Client: The target is the bacterial enamine deaminase RidA: MERRSYAVADGTYAQAAEIREPRRLLFVSGQVPADAEGEVPAGFRDQCALAWRNVGAQLEAAGMAYEHLVKVTVYLARREDRELAREVRQQVLGRLAHPPALTVVVVEIYDGAWLLEIEAIAAA

The starting nanobody, numbered sequentially along its chain, is: QVQLVESGGGLVQAGGSLRLSCAASGFAFYFRVVAWYRQAPGKQRELVAAISILGELKYADFVKGRFTISRGNAKNTVYLQMNSLSVEDTAVYYCATGVGFTSPAEPFYWGQGTQVTVSS

The two are predicted to dock like this:
């Protein structure tokens, strides 16, 4: 598999991500900020961290890591959380050799307790 | 920017103990699978232990209950407690991440390694 990231911004996302001849594609359903017991943390930072851990857990189950991410979409309930979402993403991903493409939008999320949701695509 | 730094290696007598530490910078271990590998002279690098994102543990068969991997109170440190050491444990020990827990994928990040030498 060959990867290329174009116009890398802050080490955690690219303007475009190109994959050629992947052997596997993994589609990660929107991960919500609930743990295995269904508990949702009160604050955005903890919710965002938990949603990212849930993305990581799906990657882990498939024998992948965050380095395999090619596309990430972050759905936010509130515009004011966008900077903190970026900060947590940087803590999660660090500086990647091939950052994924990224979309972040503000939407109405269908459970009022959830301040965000993260879906992703990975390849290997 | 991503750096893994191992410490705690050294010379120890057979039957003794060492605690290895791995500190990360550039990202948080809280979100990552972390593994310890070792490489003895003339041998291939081999998995020793791994800890999953959610805290599940994996050990190589040769560990036989002697080693324990754990995360520190700070989310950027992982430990390997090594007890009942034998000469066969002599190796350079490496901290690694960017690895899948359920398959033997090659890690994306390696530390520089710390030498463990067990004297008879």
């Amino acid at each position: 598999m060959e990867r290329r990231s174009y116009a890398v911004a802050d080490g955690t996302y690219a303007q475009a991500a190109e994959i050629r001849e992947p052997r596997r594609l993994l589609f990660v359903s929107g991960q919500v900020p609930a743990d295995a017991e269904g508990e949702v943390p009160a604050g955005f930072r903890d919710q965002c961290a938990l949603a990212w851990r849930n993305v990581g857990a799906q990657l882990e189950a498939a024998g992948m890591a965050y380095e395999h991410l090619v596309k990430v979409t972050v759905y936010l309930a509130r515009r004011e959380d966008r900077e903190l979402a970026r900060e947590v993403r940087q803590q999660v991903l660090g500086r990647l050799a091939h950052p994924p493409a990224l979309t972040v939008v503000v939407v109405e999320i269908y459970d009022g307790a959830w301040l965000l949701e993260i879906e992703a695509i990975a390849a290997a | 920017q991503v750096q893994l730094v191992e410490s705690g290696g050294g010379l120890v007598q057979a039957g003794g103990s060492l605690r290895l530490s791995c500190a990360a910078s550039g990202f948080a271990f809280y979100f990552r699978v972390v593994a310890w590998y070792r490489q003895a002279p003339g041998k291939q690098r081999e998995l020793v232990a791994a800890i999953s994102i959610l805290g599940e543990l994996k050990y190589a068969d040769f560990v036989k209950g002697r080693f324990t991997i754990s995360r520190g109170n700070a989310k950027n440190t992982v430990y390997l407690q090594m007890n009942s050491l034998s000469v066969e444990d002599t190796a350079v020990y490496y901290c690694a991440t960017g690895v899948g827990f359920t398959s033997p994928a090659e890690p994306f990040y390696w530390g520089q390694g710390t030498q463990v030498t067990v004297s008879s």

Consultant: Every structure and outcome here is a prediction, with no measurements behind it.

Client: The first variant makes the binder substitutions F27Y, Y30R, S52N and L54V. What happens?

Consultant: Originally, Y30 rests on target R53, S52 hydrogen-bonds to target E60, L54 meets target A57, and F27 skims target Q91 through G94. Predicted affinity decreases sharply. No reliable pose emerges, so no single substitution can be blamed.

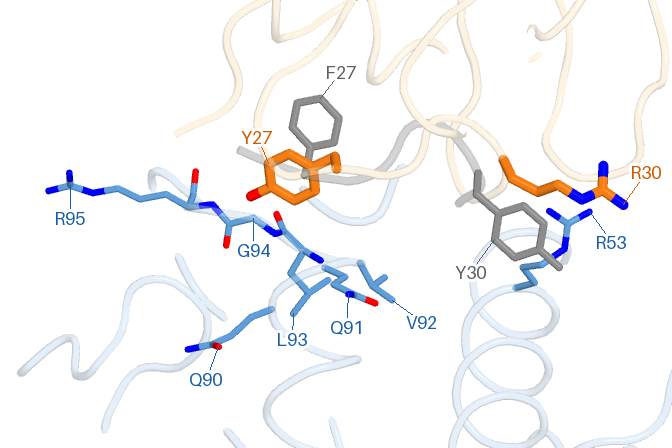
F27Y and Y30R are overlaid on the earlier pose near target R53 and Q91, with old side chains gray, new ones orange and target residues blue. The close-ups each come from a single predicted structure, whose polar contacts are dashed; some don't hold up in repeat predictions, and the text doesn't count them.

Client: What about F29L, L54R, L57T and V99T?

Consultant: L54 lies against target A57 and V99 grazes target M64 and A65; the others lack steady contacts. This variant is superior by the score and becomes the parent sequence. R54 and T99 keep those partners. Binder F101 and T102 gain backbone hydrogen bonds with target E60, perhaps outweighing bonds lost from the S52 and T102 side chains.

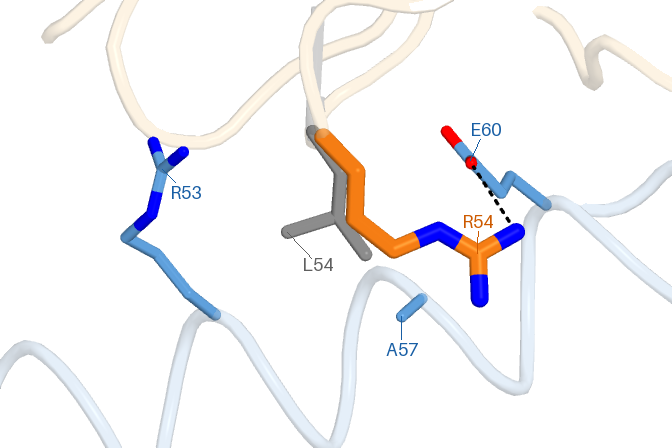
L54R is shown beside target R53, A57 and E60.

Client: And Y30D, R32I and F101M?

Consultant: Y30 contacts target R53, and F101 target E60. R32 forms a salt bridge with target E67, lies on Y66 and bonds to the V92 and L93 backbone. The combination is expected to hurt badly. Its placement is uncertain, but isoleucine cannot reproduce arginine's polar interactions.

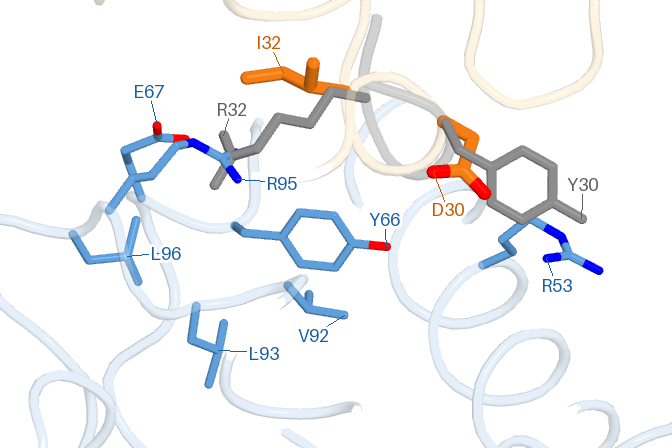
R32I and Y30D appear with target R53, Y66 and E67.

Client: How do F27V, Y30L and I53V fare?

Consultant: F27 is peripheral, Y30 covers target R53, and I53 fits against target R53, G56 and E60. The variant is far inferior by the score, with no dependable pose. All three side chains shrink, so hydrophobicity alone may not replace their shapes.

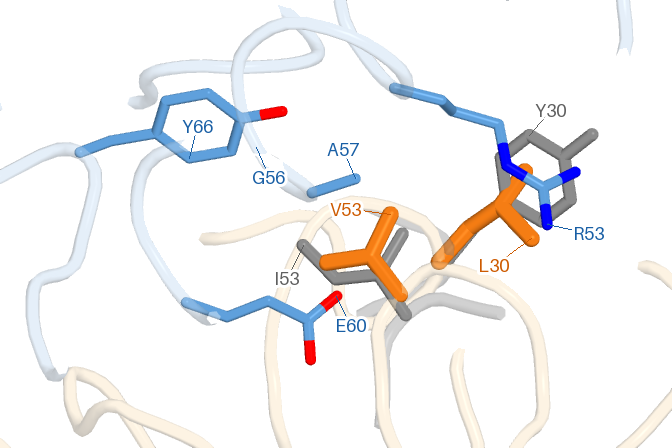
I53V and Y30L are drawn near target R53, G56 and E60.

Client: What if Y30E accompanies R32F?

Consultant: Y30 and R32 engage target R53 and E67, respectively. Predicted affinity decreases steeply, and no clear binding mode remains. Glutamate could in principle pair with R53, but apparently cannot offset losing the tyrosine ring and the E67 salt bridge.

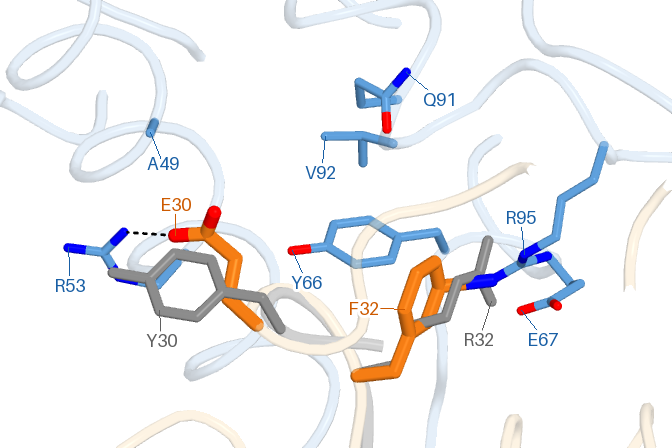
R32F and Y30E are shown with target R53, Y66 and E67.

Client: And Y30G, I53D and G98Y?

Consultant: Y30 and I53 share target R53, while G98 brushes target A65 and E67. These substitutions are expected to hurt greatly. Without a trustworthy pose, I can only suspect lost packing and repulsion between D53 and target E60.

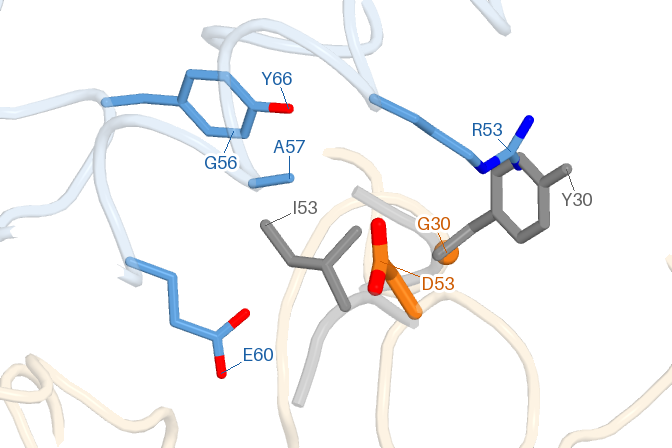
I53D and Y30G appear beside target R53 and E60.

Client: What do A28D, K58N and G98T do?

Consultant: A28 bonds backbone to backbone with target Q91, K58 has no steady partner, and G98 lies near target A65 and E67. Predicted affinity increases, and all three carry forward. D28 keeps the backbone bond. Binder T99, E106 and F108 gain contacts with target M64, H68 and A65, respectively, while I53 and F101 lose contacts with target E60. CDR3 may be settling more favorably.

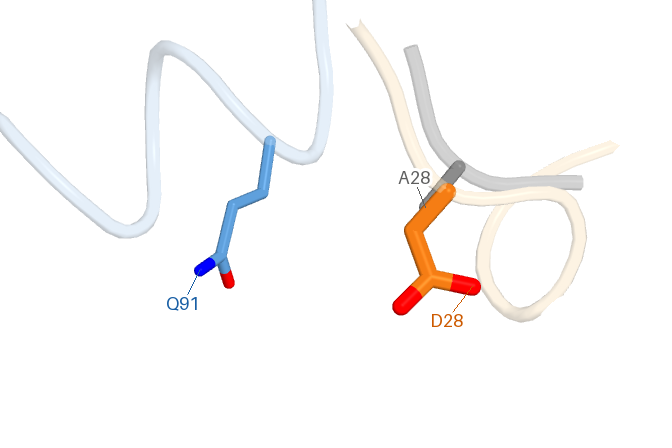
A28D is drawn next to target Q91.

Client: What about V33D alone?

Consultant: V33 sits against target E60. By the score, the variant is far inferior, and it cannot be placed reliably. Putting one carboxylate against another probably causes repulsion.

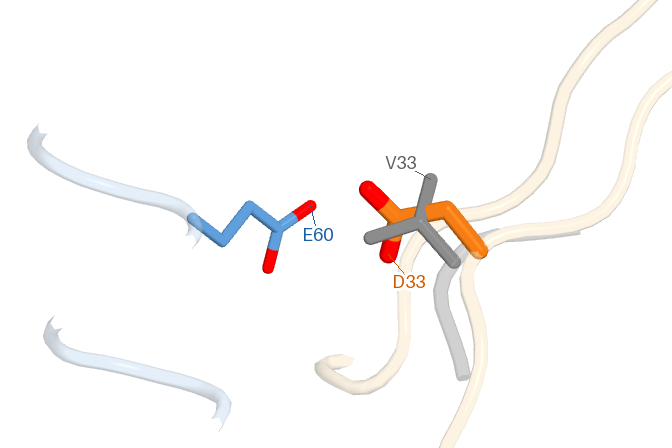
V33D is shown with target E60.

Client: And Y30Q alone?

Consultant: Y30 holds target R53 through packing and a backbone hydrogen bond. The substitution is expected to hurt. Glutamine hardly reaches R53, and binder F31 and I53 lose packing on target Q91 and R53, respectively. The ring thus seems to support neighboring contacts too.

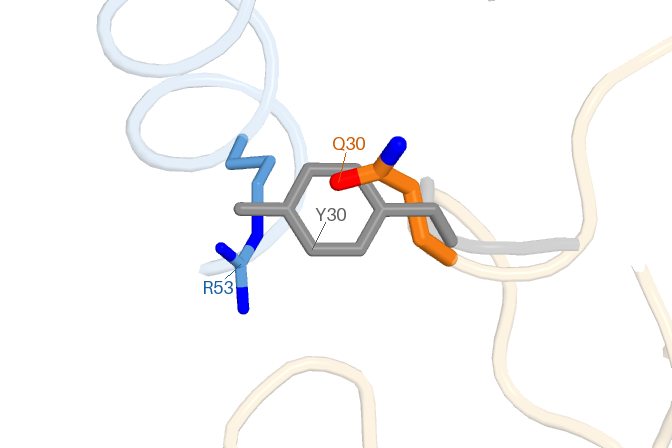
Y30Q appears beside target R53.

Client: How about Y30D, T99S, S103P and F108H?

Consultant: Y30 meets target R53, T99 target G63 and M64, and F108 target A65, E67 and H68; S103 has no steady contact. Predicted affinity decreases greatly. S99 adds a bond to G63, but D30 keeps only its backbone bond and H108 merely grazes its partners. Reduced packing at both sites is a plausible cause.

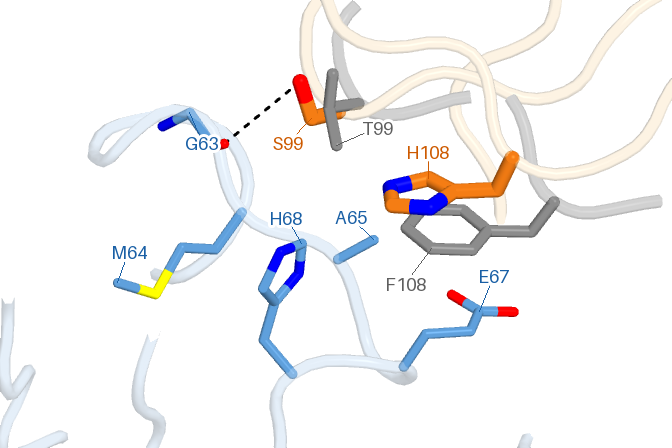
T99S and F108H are drawn with target G63, M64, A65, E67 and H68.

Client: What does S103P do by itself?

Consultant: S103, in CDR3, has no lasting hold on the target. Proline is superior by the score and joins the parent sequence, so the previous loss likely comes from its companions. It makes no steady contact either, leaving the gain unexplained, though it may stiffen the loop.

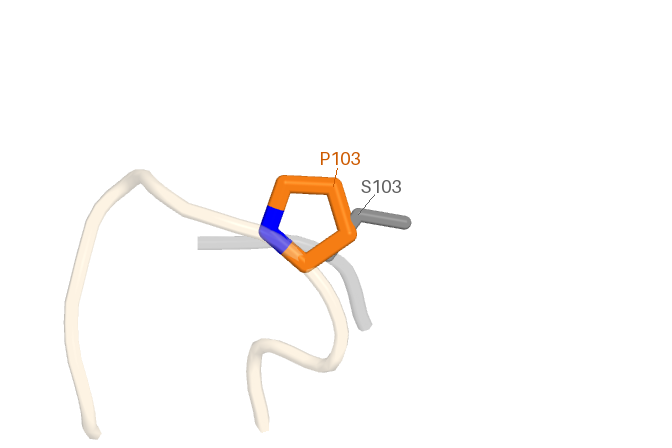
S103P is shown with no target residue close enough to draw.

Client: And F27Y, T99S and F108Y?

Consultant: F27 skims target Q91 and G94, while T99 and F108 cover target G63, M64, A65, E67 and H68. This set is expected to hurt severely. Y27 bonds to E67, but S99 retains only M64 and Y108 only E67. Binder F31 also loses its packing on target W52 and its bond to Y66, suggesting a shift that the new hydrogen bonds cannot repay.

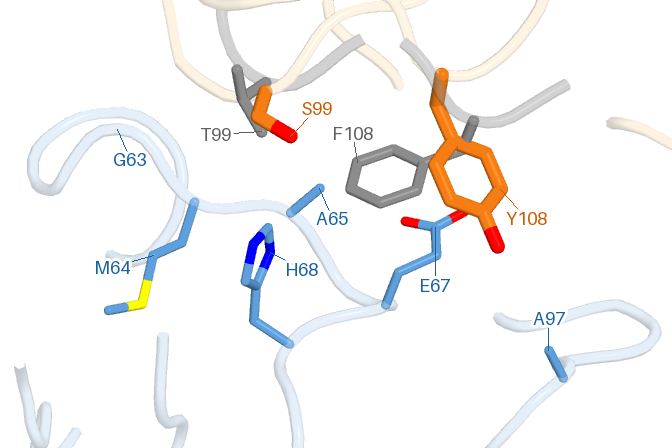
T99S and F108Y appear near target M64, A65 and E67.

Client: What happens with F31L and I53S?

Consultant: F31 nestles among target A49, W52, R53, Y66, Q91 and V92, and I53 rests on target R53 and G56. Predicted affinity decreases sharply, leaving no credible pose. The smaller side chains probably underfill this surface between helices, though their effects cannot be separated.

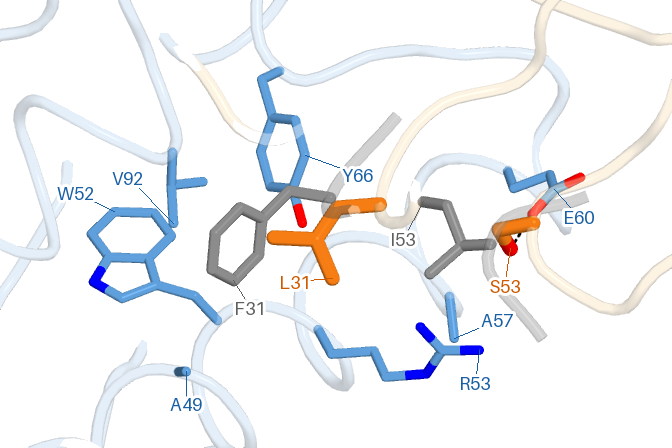
F31L and I53S are shown among target W52, R53, E60 and Y66.

Client: And F27N, I53Y and Y109F?

Consultant: F27 lightly touches target Q91 and G94, I53 lies on target R53 and G56, and Y109 bonds to the target R95 backbone. The result is far inferior by the score, with unresolved geometry. Tyrosine may be too bulky at 53, and F109 lacks the bonding hydroxyl.

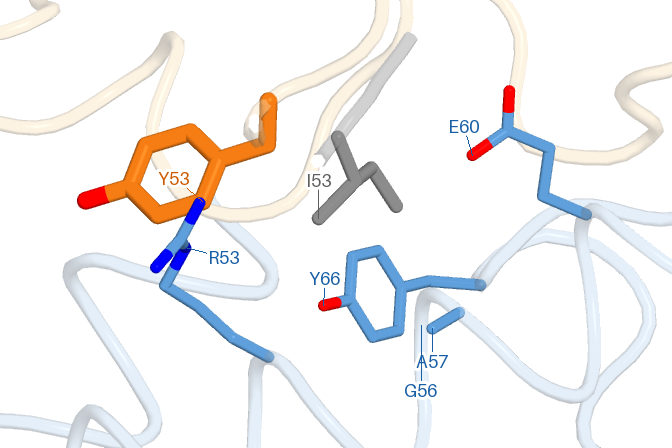
I53Y is overlaid on the earlier pose beside target R53, G56 and E60.

Client: What about G55D and F101T?

Consultant: Neither residue steadily touches the target in the parent sequence. The pair is expected to help and is kept. D55 forms a salt bridge with target R53, and T101 brushes target E60. The bridge plausibly outweighs binder R71 approaching the like-charged R53 and hydrogen bonds lost by binder Y30 and E106, although neither substitution is isolated.

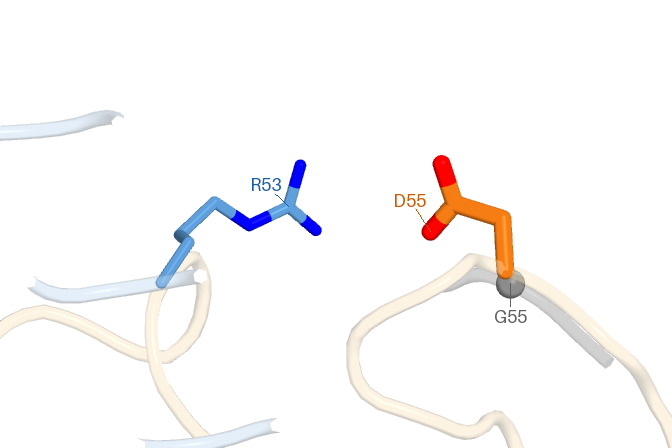
G55D is drawn with target R53.

Client: How do F108N and Y109R fare?

Consultant: F108 spans target A65, E67 and H68, while Y109 now only skims target E67, R95 and L96. There is a large decrease in predicted affinity. N108 scarcely reaches E67, R109 has no steady partner, and binder R32 loses its salt bridge as D28 and F31 lose backbone bonds. Packing here may help keep CDR1 seated.

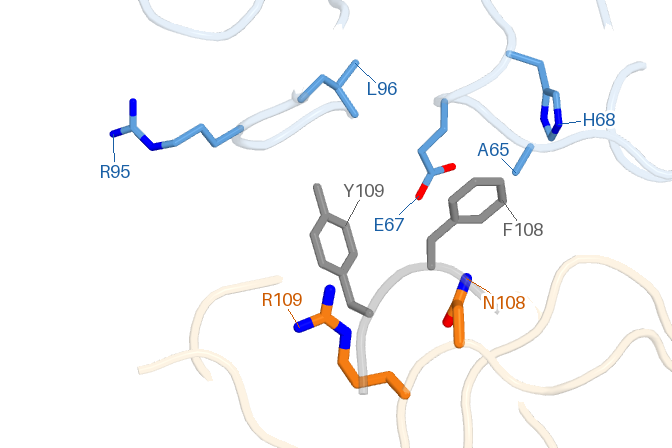
F108N and Y109R appear with target A65, E67, H68 and R95.

Client: And P104D, P107V and F108M?

Consultant: Neither proline steadily contacts the target; F108 covers target A65, E67 and H68. Predicted affinity increases, making this the parent sequence. M108 keeps the same partners, so a ring seems unnecessary. D104 and V107 gain none, and the contacts do not explain the improvement.

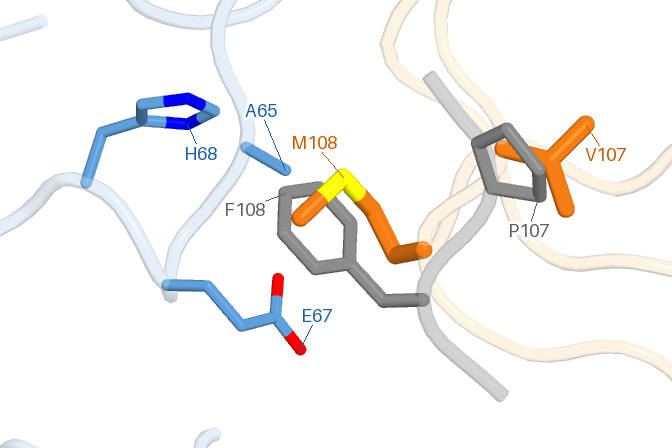
F108M and P107V are shown with target A65, E67 and H68.

Client: What about D28K and Y109W?

Consultant: D28 touches target Q91 and bonds to its backbone, while Y109 grazes target E67 and R95. Predicted affinity is essentially unchanged, so the parent sequence stays. W109 bonds to E67, and K28 preserves both Q91 interactions, suggesting that backbone matters more than charge at 28.

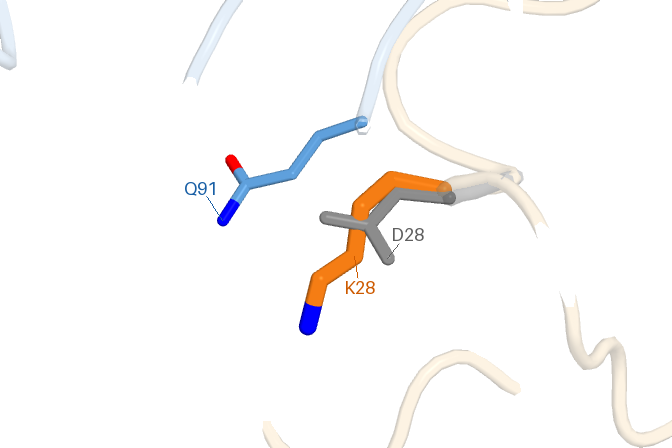
D28K is drawn beside target Q91.

Client: Which design is best overall?

Consultant: The one combining A28D, F29L, L54R, G55D, L57T, K58N, G98T, V99T, F101T, S103P, P104D, P107V and F108M. It is far superior to the start by the score, with a confidently predicted interface: QVQLVESGGGLVQAGGSLRLSCAASGFDLYFRVVAWYRQAPGKQRELVAAISIRDETNYADFVKGRFTISRGNAKNTVYLQMNSLSVEDTAVYYCATTTGTTPDAEVMYWGQGTQVTVSS

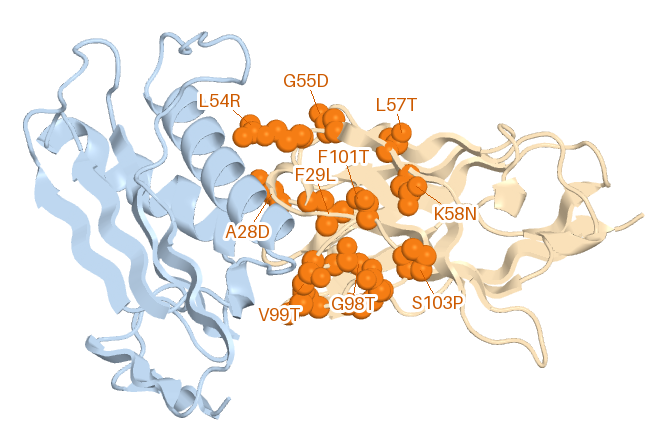
The final complex shows the target in pale blue and the binder in pale orange, with side chains that differ from the start as orange spheres.

Client: What does this target want from a binder?

Consultant: The predictions favor a CDR1 with aromatic Y30 on target R53, F31 filling the hollow around target W52 and Y66, and positive R32 pairing with target E67. Small, uncharged V33 suits target E60. In CDR2, they favor branched I53 against the target helix and acidic D55 beside target R53. In CDR3, they favor T99 on target G63 and M64, proline at 103, and a sizable nonpolar residue at 108, such as methionine or phenylalanine.

They argue against aspartate at 33, replacing Y30, and trading packing for extra hydrogen bonds. Substitutions at 31, 32 and 53, and more polar residues at 108, also look unfavorable, though that evidence comes only from combined substitutions.